Side-chain changes in a nanobody designed against a DUF6980 protein

The target, a DUF6980 domain-containing protein from Eubacteriales: MMTFCCEDMKNNINTNCCEHNEKFQCSDSLIYYDLIFDEYGLIVHDGGNSYILIKFCPWCGAELPESKRDKWFEELEQLGYDSPYDKEIPQKYKSDKWYR

The starting binder, a nanobody: DVQLVESGGGLVQPGGSLRLSCAYSGSIRYIRPMDWYRQAPGKERELVAGIGYNIAKDADSTNYADSVKGRFTISRDSAKNTVYLQMNSLKPEDTAVYYCNAAVYRRGSVKNYWGQGTQVTVSS

A model of the two together, with the target as the first chain:
Amino acid sequence: MMTFCCEDMKNNINTNCCEHNEKFQCSDSLIYYDLIFDEYGLIVHDGGNSYILIKFCPWCGAELPESKRDKWFEELEQLGYDSPYDKEIPQKYKSDKWYR
Amino acid sequence: DVQLVESGGGLVQPGGSLRLSCAYSGSIRYIRPMDWYRQAPGKERELVAGIGYNIAKDADSTNYADSVKGRFTISRDSAKNTVYLQMNSLKPEDTAVYYCNAAVYRRGSVKNYWGQGTQVTVSS
Repeated sequence: MMTFCCEDMKNNINTNCCEHNEKFQCSDSLIYYDLIFDEYGLIVHDGGNSYILIKFCPWCGAELPESKRDKWFEELEQLGYDSPYDKEIPQKYKSDKWYR
Repeated sequence: DVQLVESGGGLVQPGGSLRLSCAYSGSIRYIRPMDWYRQAPGKERELVAGIGYNIAKDADSTNYADSVKGRFTISRDSAKNTVYLQMNSLKPEDTAVYYCNAAVYRRGSVKNYWGQGTQVTVSS
């Protein structure tokens, strides 16, 4: 079960605003969360998929974790996965298990 | 920096096929899909198809606008740094400039990069 810092954060991340298949096309979606990288982004609704990483929850002020994206790539590179999107990687890196 | 170059556009009769290519350069550490967009004269740019990698499922994930489902297929060849859009059963309504887009992680953000576009014209 995914636990968020507050109910407002949880509700926005879980927003499903009607018939859109893509969260970035949903105008009510403000926060993007990526479980594998443990990163929170403020969605820039610019017609594409832009977002800016945030350090604090805009509702409750709790400090959010730093993105683990660079570390994810670094660990896999050290294990011999120069192109982790093109090779079978260890199972733990396909979820939050690699850092929890 | 990231550069995207589209190719494969042209003039084709209704019912015909074209394959668009988007060659990209640069080191890309991102999860967001590479997308094809199109813009017809006098219309807003619209998403056509996207392809990304679903890390949890270890598989490509694809999505399509309703207007192209069943006719267009997006794919990628990572060895060639290229994303393709196979367009079958083309209609005059598909006439547009087609743009390739990538969302790239850079210093605390994910930002869009766009190609120059390639013209597709479907006319009898």

The site on the target includes a loop from D46 to S50, the strand Y51 to L53, a helix carrying R69 and F73, and a largely hydrophobic group of I36, F37, W72 and Y85. The binder's CDR3 runs along the strand, its CDR2 meets the hydrophobic group, and its CDR1 reaches the target's F73, Y51 and N49. Numbering is sequential along each chain, with no antibody scheme.

Nothing here is measured: all structures and effects on binding are computed predictions. Each candidate carries changes to the binder and is compared with the parent sequence, the best design up to that point.

The first candidate, bearing D35T and G108I, is predicted to engage the target far less tightly than the parent sequence does. In the parent, CDR1's D35 hydrogen-bonds to the target's N49, and CDR3's G108 pairs backbone to backbone with the target's L53. Threonine has less reach than aspartate, and isoleucine cannot adopt many conformations open to glycine. Either could explain why no reliable pose emerges.

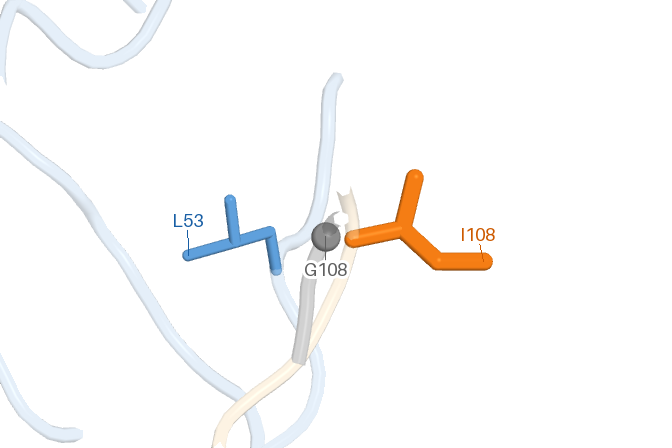
G108I beside the target's L53, with the old side chain gray, the new one orange and target residues blue. In every panel, a dashed line is a polar contact in that particular model; the text follows the consensus of the predictions, so the two can differ.

Following R29W and Y105E, the modelled complex shows severely impaired binding. The parent's R29, in CDR1, lies against the target's F73, while its Y105, in CDR3, rests on the target's L53 and R69. Glutamate might seem a natural partner for R69, but it gives up the ring's broad packing surface. The candidate's placement is too uncertain to show which change matters.

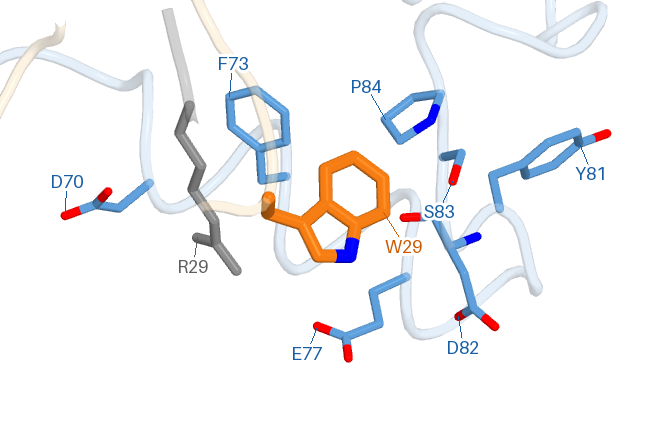
R29W laid onto the earlier pose, near the target's F73, E77 and D82.

In this model, R29W with Y53I appears to leave the binder much worse at binding the target. CDR2's Y53 normally packs against the target's Y85, and branched isoleucine lacks its flat face. Again there is no dependable pose. Rigid, bulky tryptophan may fit poorly at 29, though it has a companion change both times.

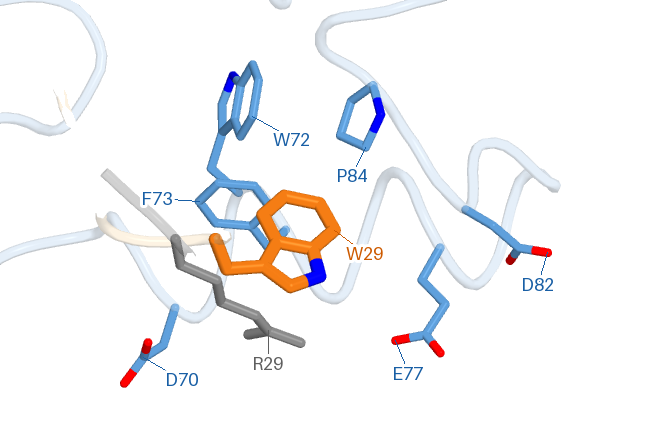
R29W laid onto the earlier pose, with the target's W72, F73 and E77.

The pair D35H and S109K is likely, relative to the parent sequence, highly detrimental to binding. Histidine replaces the carboxylate that bonds to the target's N49, and a long, positive lysine replaces the CDR3 serine lying against the target's I52. The model cannot settle on a pose, so the cause stays open.

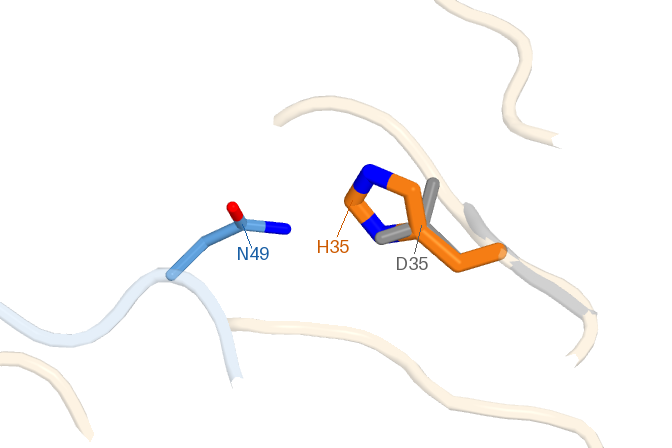
D35H laid onto the earlier pose, beside the target's N49.

The binder bearing D35Q and Y105Q is expected to engage the target less tightly than the parent does. Its Q35 only grazes the target's G48, with no bond to N49, and its Q105 moves from the target's L53 and R69 to Y51. The binder's N112 also loses part of its hold on the target's loop. Glutamine apparently reproduces neither the acid's role nor the ring's.

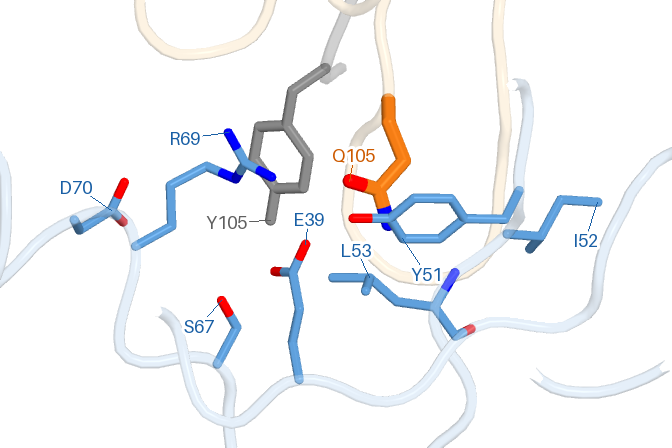
Y105Q among the target's Y51, L53 and R69.

With S109L and N112M, the complex shows impaired binding in the prediction. The parent's N112, in CDR3, hydrogen-bonds to the target's D46, N49 and S50, a polar network that methionine's side chain is ill suited to. Neither new residue keeps a steady contact, and as the pose shifts, the binder's D35 loses the target's N49.

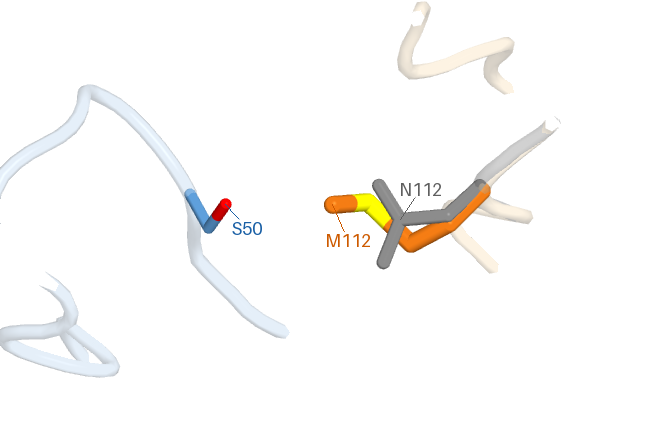
N112M near the target's S50, with the old binder laid onto the new pose.

Y30H with V110L appears, in the model, to make the binder worse at binding. In CDR1, H30 brushes the target's D70, where tyrosine had no steady contact. In CDR3, L110 packs on the target's Y51 and L53 but lacks valine's backbone bond to Y51. The pose shifts, breaking the salt bridge from the binder's D58 to the target's K94. Valine's preference for strand conformations may count for more than leucine's extra surface.

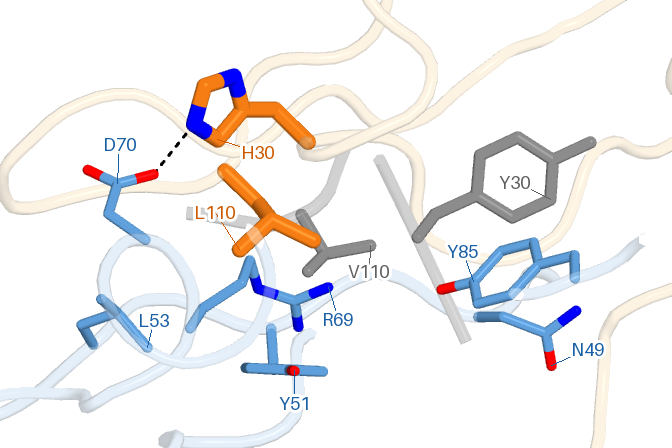
V110L and Y30H, with the target's Y51, L53 and D70.

Combining R29V with V110L is likely very harmful to binding. Short valine may not reach the target's F73 as arginine does, and leucine again replaces the residue paired with the target's Y51. No trustworthy pose is found to separate these possibilities.

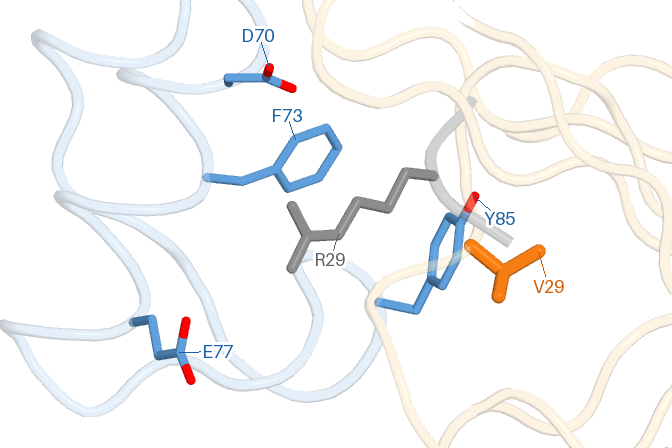
R29V near the target's F73, E77 and Y85.

The candidate with D58S and S109A is predicted to engage the target more tightly than the parent does. In CDR2, D58 forms a salt bridge with the target's K94 but also sits near its negative E88. Serine hydrogen-bonds to K94 without that repulsion, a plausible source of the gain. A109 only lightly touches the target's strand, while the binder's Y30 and R76 gain bonds to the target's D70 and Y85 backbone, respectively. Both changes enter the parent sequence.

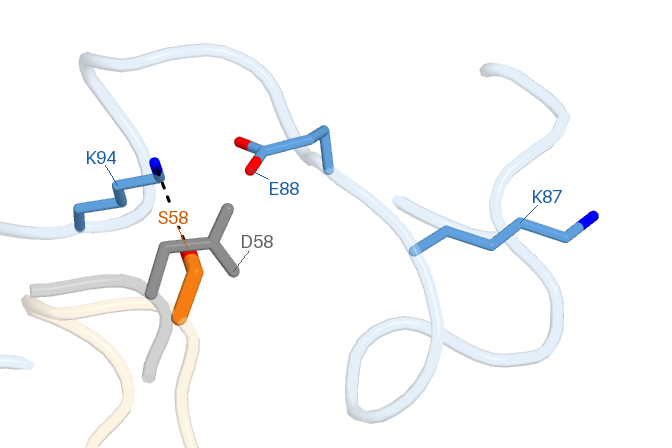
D58S with the target's K87, E88 and K94.

Following I55V and A56Y, both in CDR2, predicted binding is greatly impaired. The parent's I55 nestles among the target's I36, F37, W72 and Y85, and A56 skims I36 and K94. Valine may underfill that space, or tyrosine may crowd its edge. The candidate has no convincing pose.

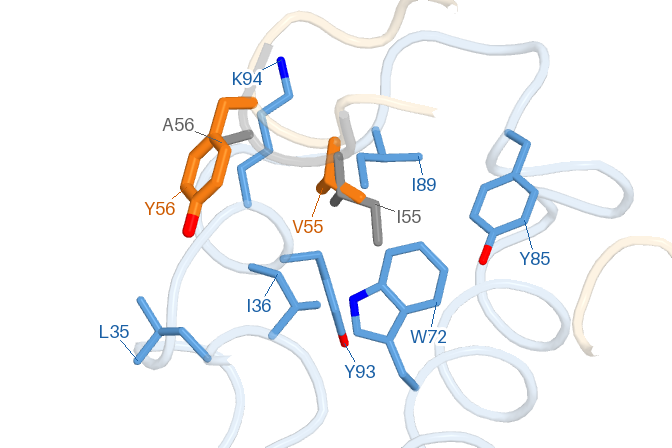
I55V and A56Y near the target's I36, W72, Y85 and K94.

In this model, R107P and N112D appear to leave the binder better at binding the target. D112 trades asparagine's bond to the target's D46 for an unfavorable like-charge approach, but packs along G48 to S50 and bonds to the backbone of N49 and S50. Backbone NH groups are good partners for a carboxylate. Position 107 has no steady contact before or after, though proline may stiffen CDR3: the binder's Y105 gains the target's F37, and its R106 backbone bonds to the target's R69. Both changes are carried forward.

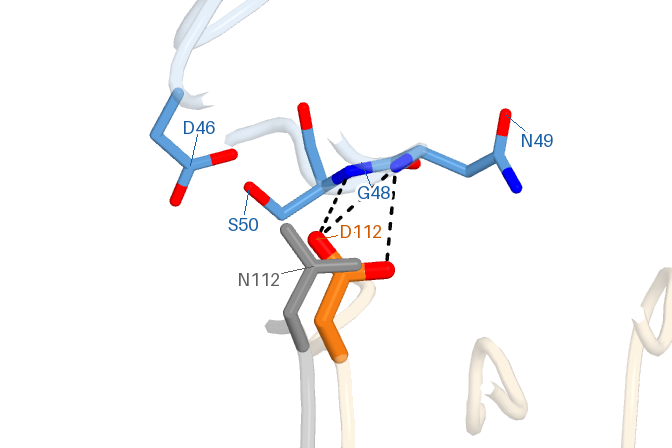
N112D against the target's D46, G48, N49 and S50.

P33F together with Y105R is likely strongly detrimental to binding. CDR1's F33 presses on the target's N49, which proline only brushes. R105 leaves the target's F37, R69 and F73 for Y51, the pose shifts, and CDR3 loses its backbone bonds to the target's Y51, L53 and R69. An aromatic ring at 105 may help hold CDR3 in register, though the added bulk at 33 could also displace it.

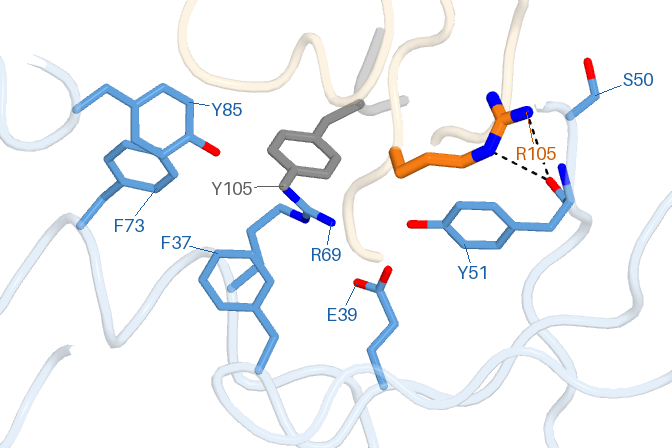
Y105R among the target's F37, Y51, R69 and F73.

The binder bearing D35E and A56V is expected to engage the target about as tightly as the parent does. E35 keeps the bond to the target's N49, although it comes near the negative E22, and V56 skims the target's I36 and K94 as alanine does. Position 35 thus seems to accept either acid. The parent stays as it is.

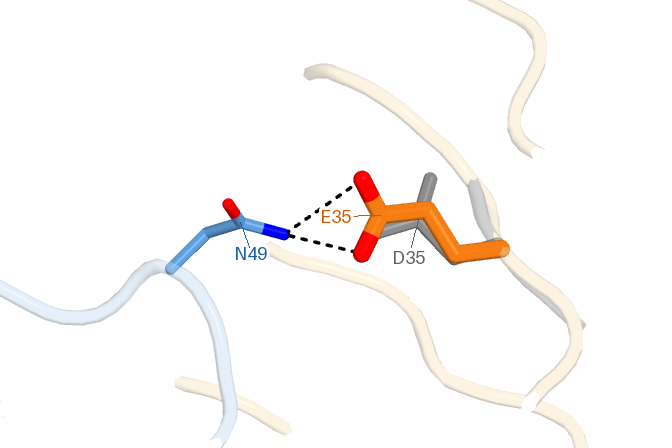
D35E beside the target's N49.

After I31P and Y53K, the modelled complex shows sharply impaired binding. Locally, contacts increase: CDR1's P31 packs on the target's Y85, which isoleucine only grazes, and K53 keeps tyrosine's packing there and adds a bond to its backbone. However, the binder's Y105 loses the target's F37, and its R106 loses the target's R69. Losing the ring or reshaping CDR1 may disturb the wider fit.

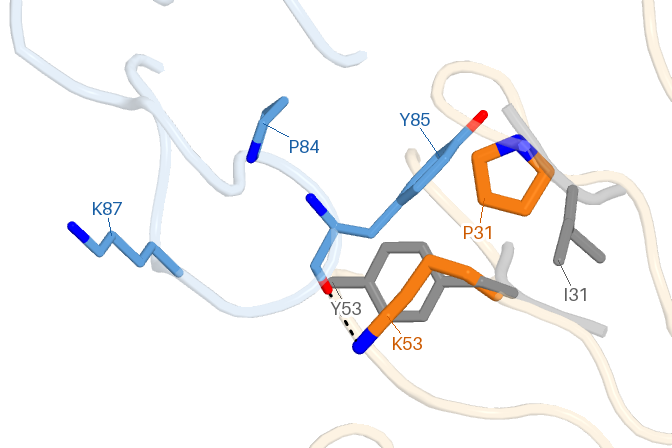
Y53K and I31P with the target's P84, Y85 and K87.

I28M and Y53F appear, in the model, to leave the binder no better or worse at binding. CDR1's M28, like isoleucine, only just reaches the target's Y85, and F53 packs on Y85 as tyrosine does. The hydroxyl at 53 therefore looks dispensable when the ring remains. Neither change is kept.

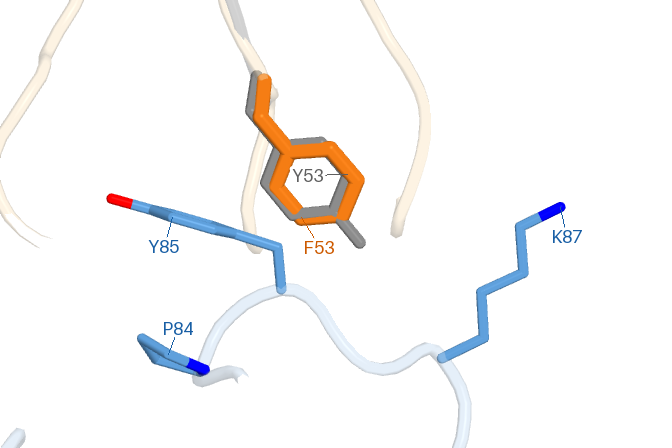
Y53F beside the target's P84, Y85 and K87.

R32Y with S58K is likely to be a large setback for binding. The parent's R32, in CDR1, packs on and hydrogen-bonds to the target's Y32, whereas the new tyrosine lies against the target's Y85. K58 gives up the bond to the target's K94 and meets K87, perhaps an uncomfortable place for another positive charge. CDR3 again loses its contact with the target's F37 and its R106 bond to R69.

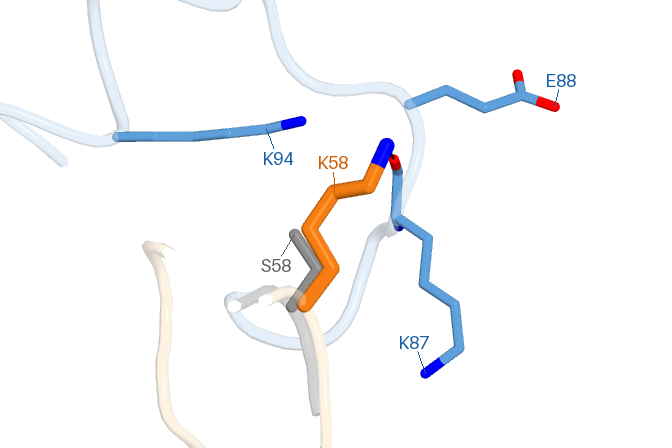
S58K among the target's K87, E88 and K94.

The candidate bearing R29L and A109E is predicted to bind about as tightly as the parent. L29 gives up packing on the target's F73 and a salt bridge to E77, so arginine is evidently not essential here. E109 keeps alanine's backbone bond to the target's R69, an interaction that needs no particular side chain. The parent is retained.

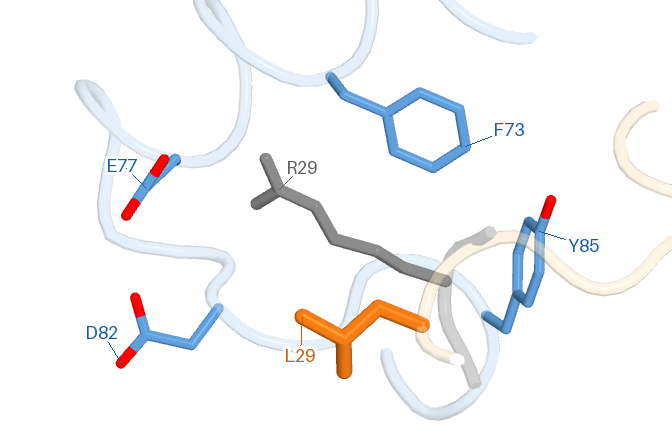
R29L with the target's F73, E77, D82 and Y85.

Following I28R and I55S, the complex is computed to show impaired binding. R28 gains a hydrogen bond to the target's S83, but S55 abandons isoleucine's packing against the target's I36, F37, W72 and Y85, merely skimming I36 and K94. A small polar group probably leaves this hydrophobic surface poorly covered.

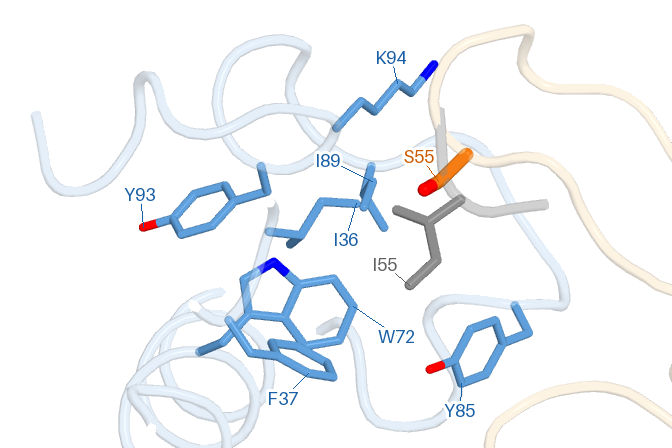
I55S among the target's I36, F37, W72 and Y85.

In this model, P33S and N54D appear to leave the binder better at binding the target. The local contacts do not explain it: S33 brushes the target's N49 as proline does, and position 54, in CDR2, has no steady contact either way. Elsewhere, the binder's I28 now packs on the target's Y85 and its R29 bonds to the backbone of the target's F73, suggesting that CDR1 settles differently. Both changes are kept.

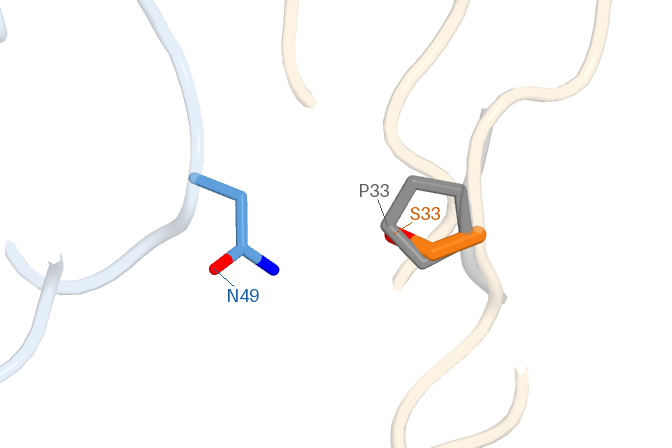
P33S beside the target's N49.

That candidate is the best overall, with a confidently modelled interface and far better predicted binding than the start. It carries P33S, N54D, D58S, R107P, S109A and N112D, which arrive in pairs, so none earns individual credit.

The final sequence: DVQLVESGGGLVQPGGSLRLSCAYSGSIRYIRSMDWYRQAPGKERELVAGIGYDIAKSADSTNYADSVKGRFTISRDSAKNTVYLQMNSLKPEDTAVYYCNAAVYRPGAVKDYWGQGTQVTVSS

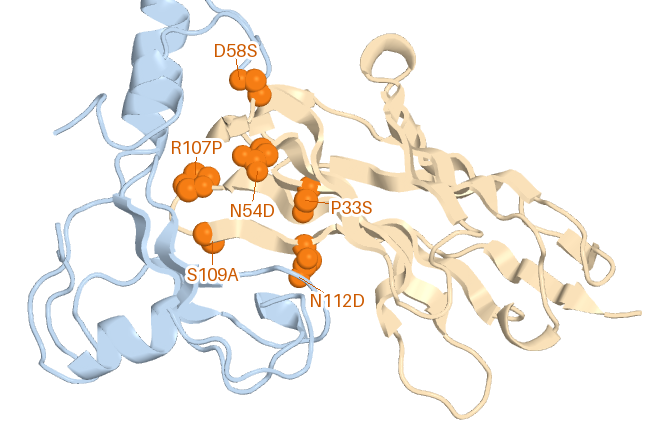
The final complex, with the target pale blue, the binder pale orange and side chains that differ from the start as orange spheres.

Against this target, the predictions favor a CDR3 whose G108 and V110 pair backbones with the target's L53 and Y51, with an aromatic ring at 105 against the target's F37, R69 and F73. They favor isoleucine at binder position 55 for the target's I36, F37 and W72, and tyrosine or phenylalanine at 53 for its Y85. On the polar side, they favor an acid at 35 for the target's N49, aspartate at 112 for its G48 to S50 loop, arginine at 32 for its Y32, and a small, neutral hydrogen-bonder at 58 for its K94.

Binder position 29 tolerates arginine or leucine, 56 alanine or valine, and 109 alanine or glutamate. With the caution that every change comes with a partner, the predictions argue against shrinking I55, removing the rings at 53 and 105, enlarging G108 or V110, putting bulky rings at 29, 33 or 56, and placing lysine at 58. They also give little reason to accept a new local contact at the expense of CDR3's backbone bonds to the target.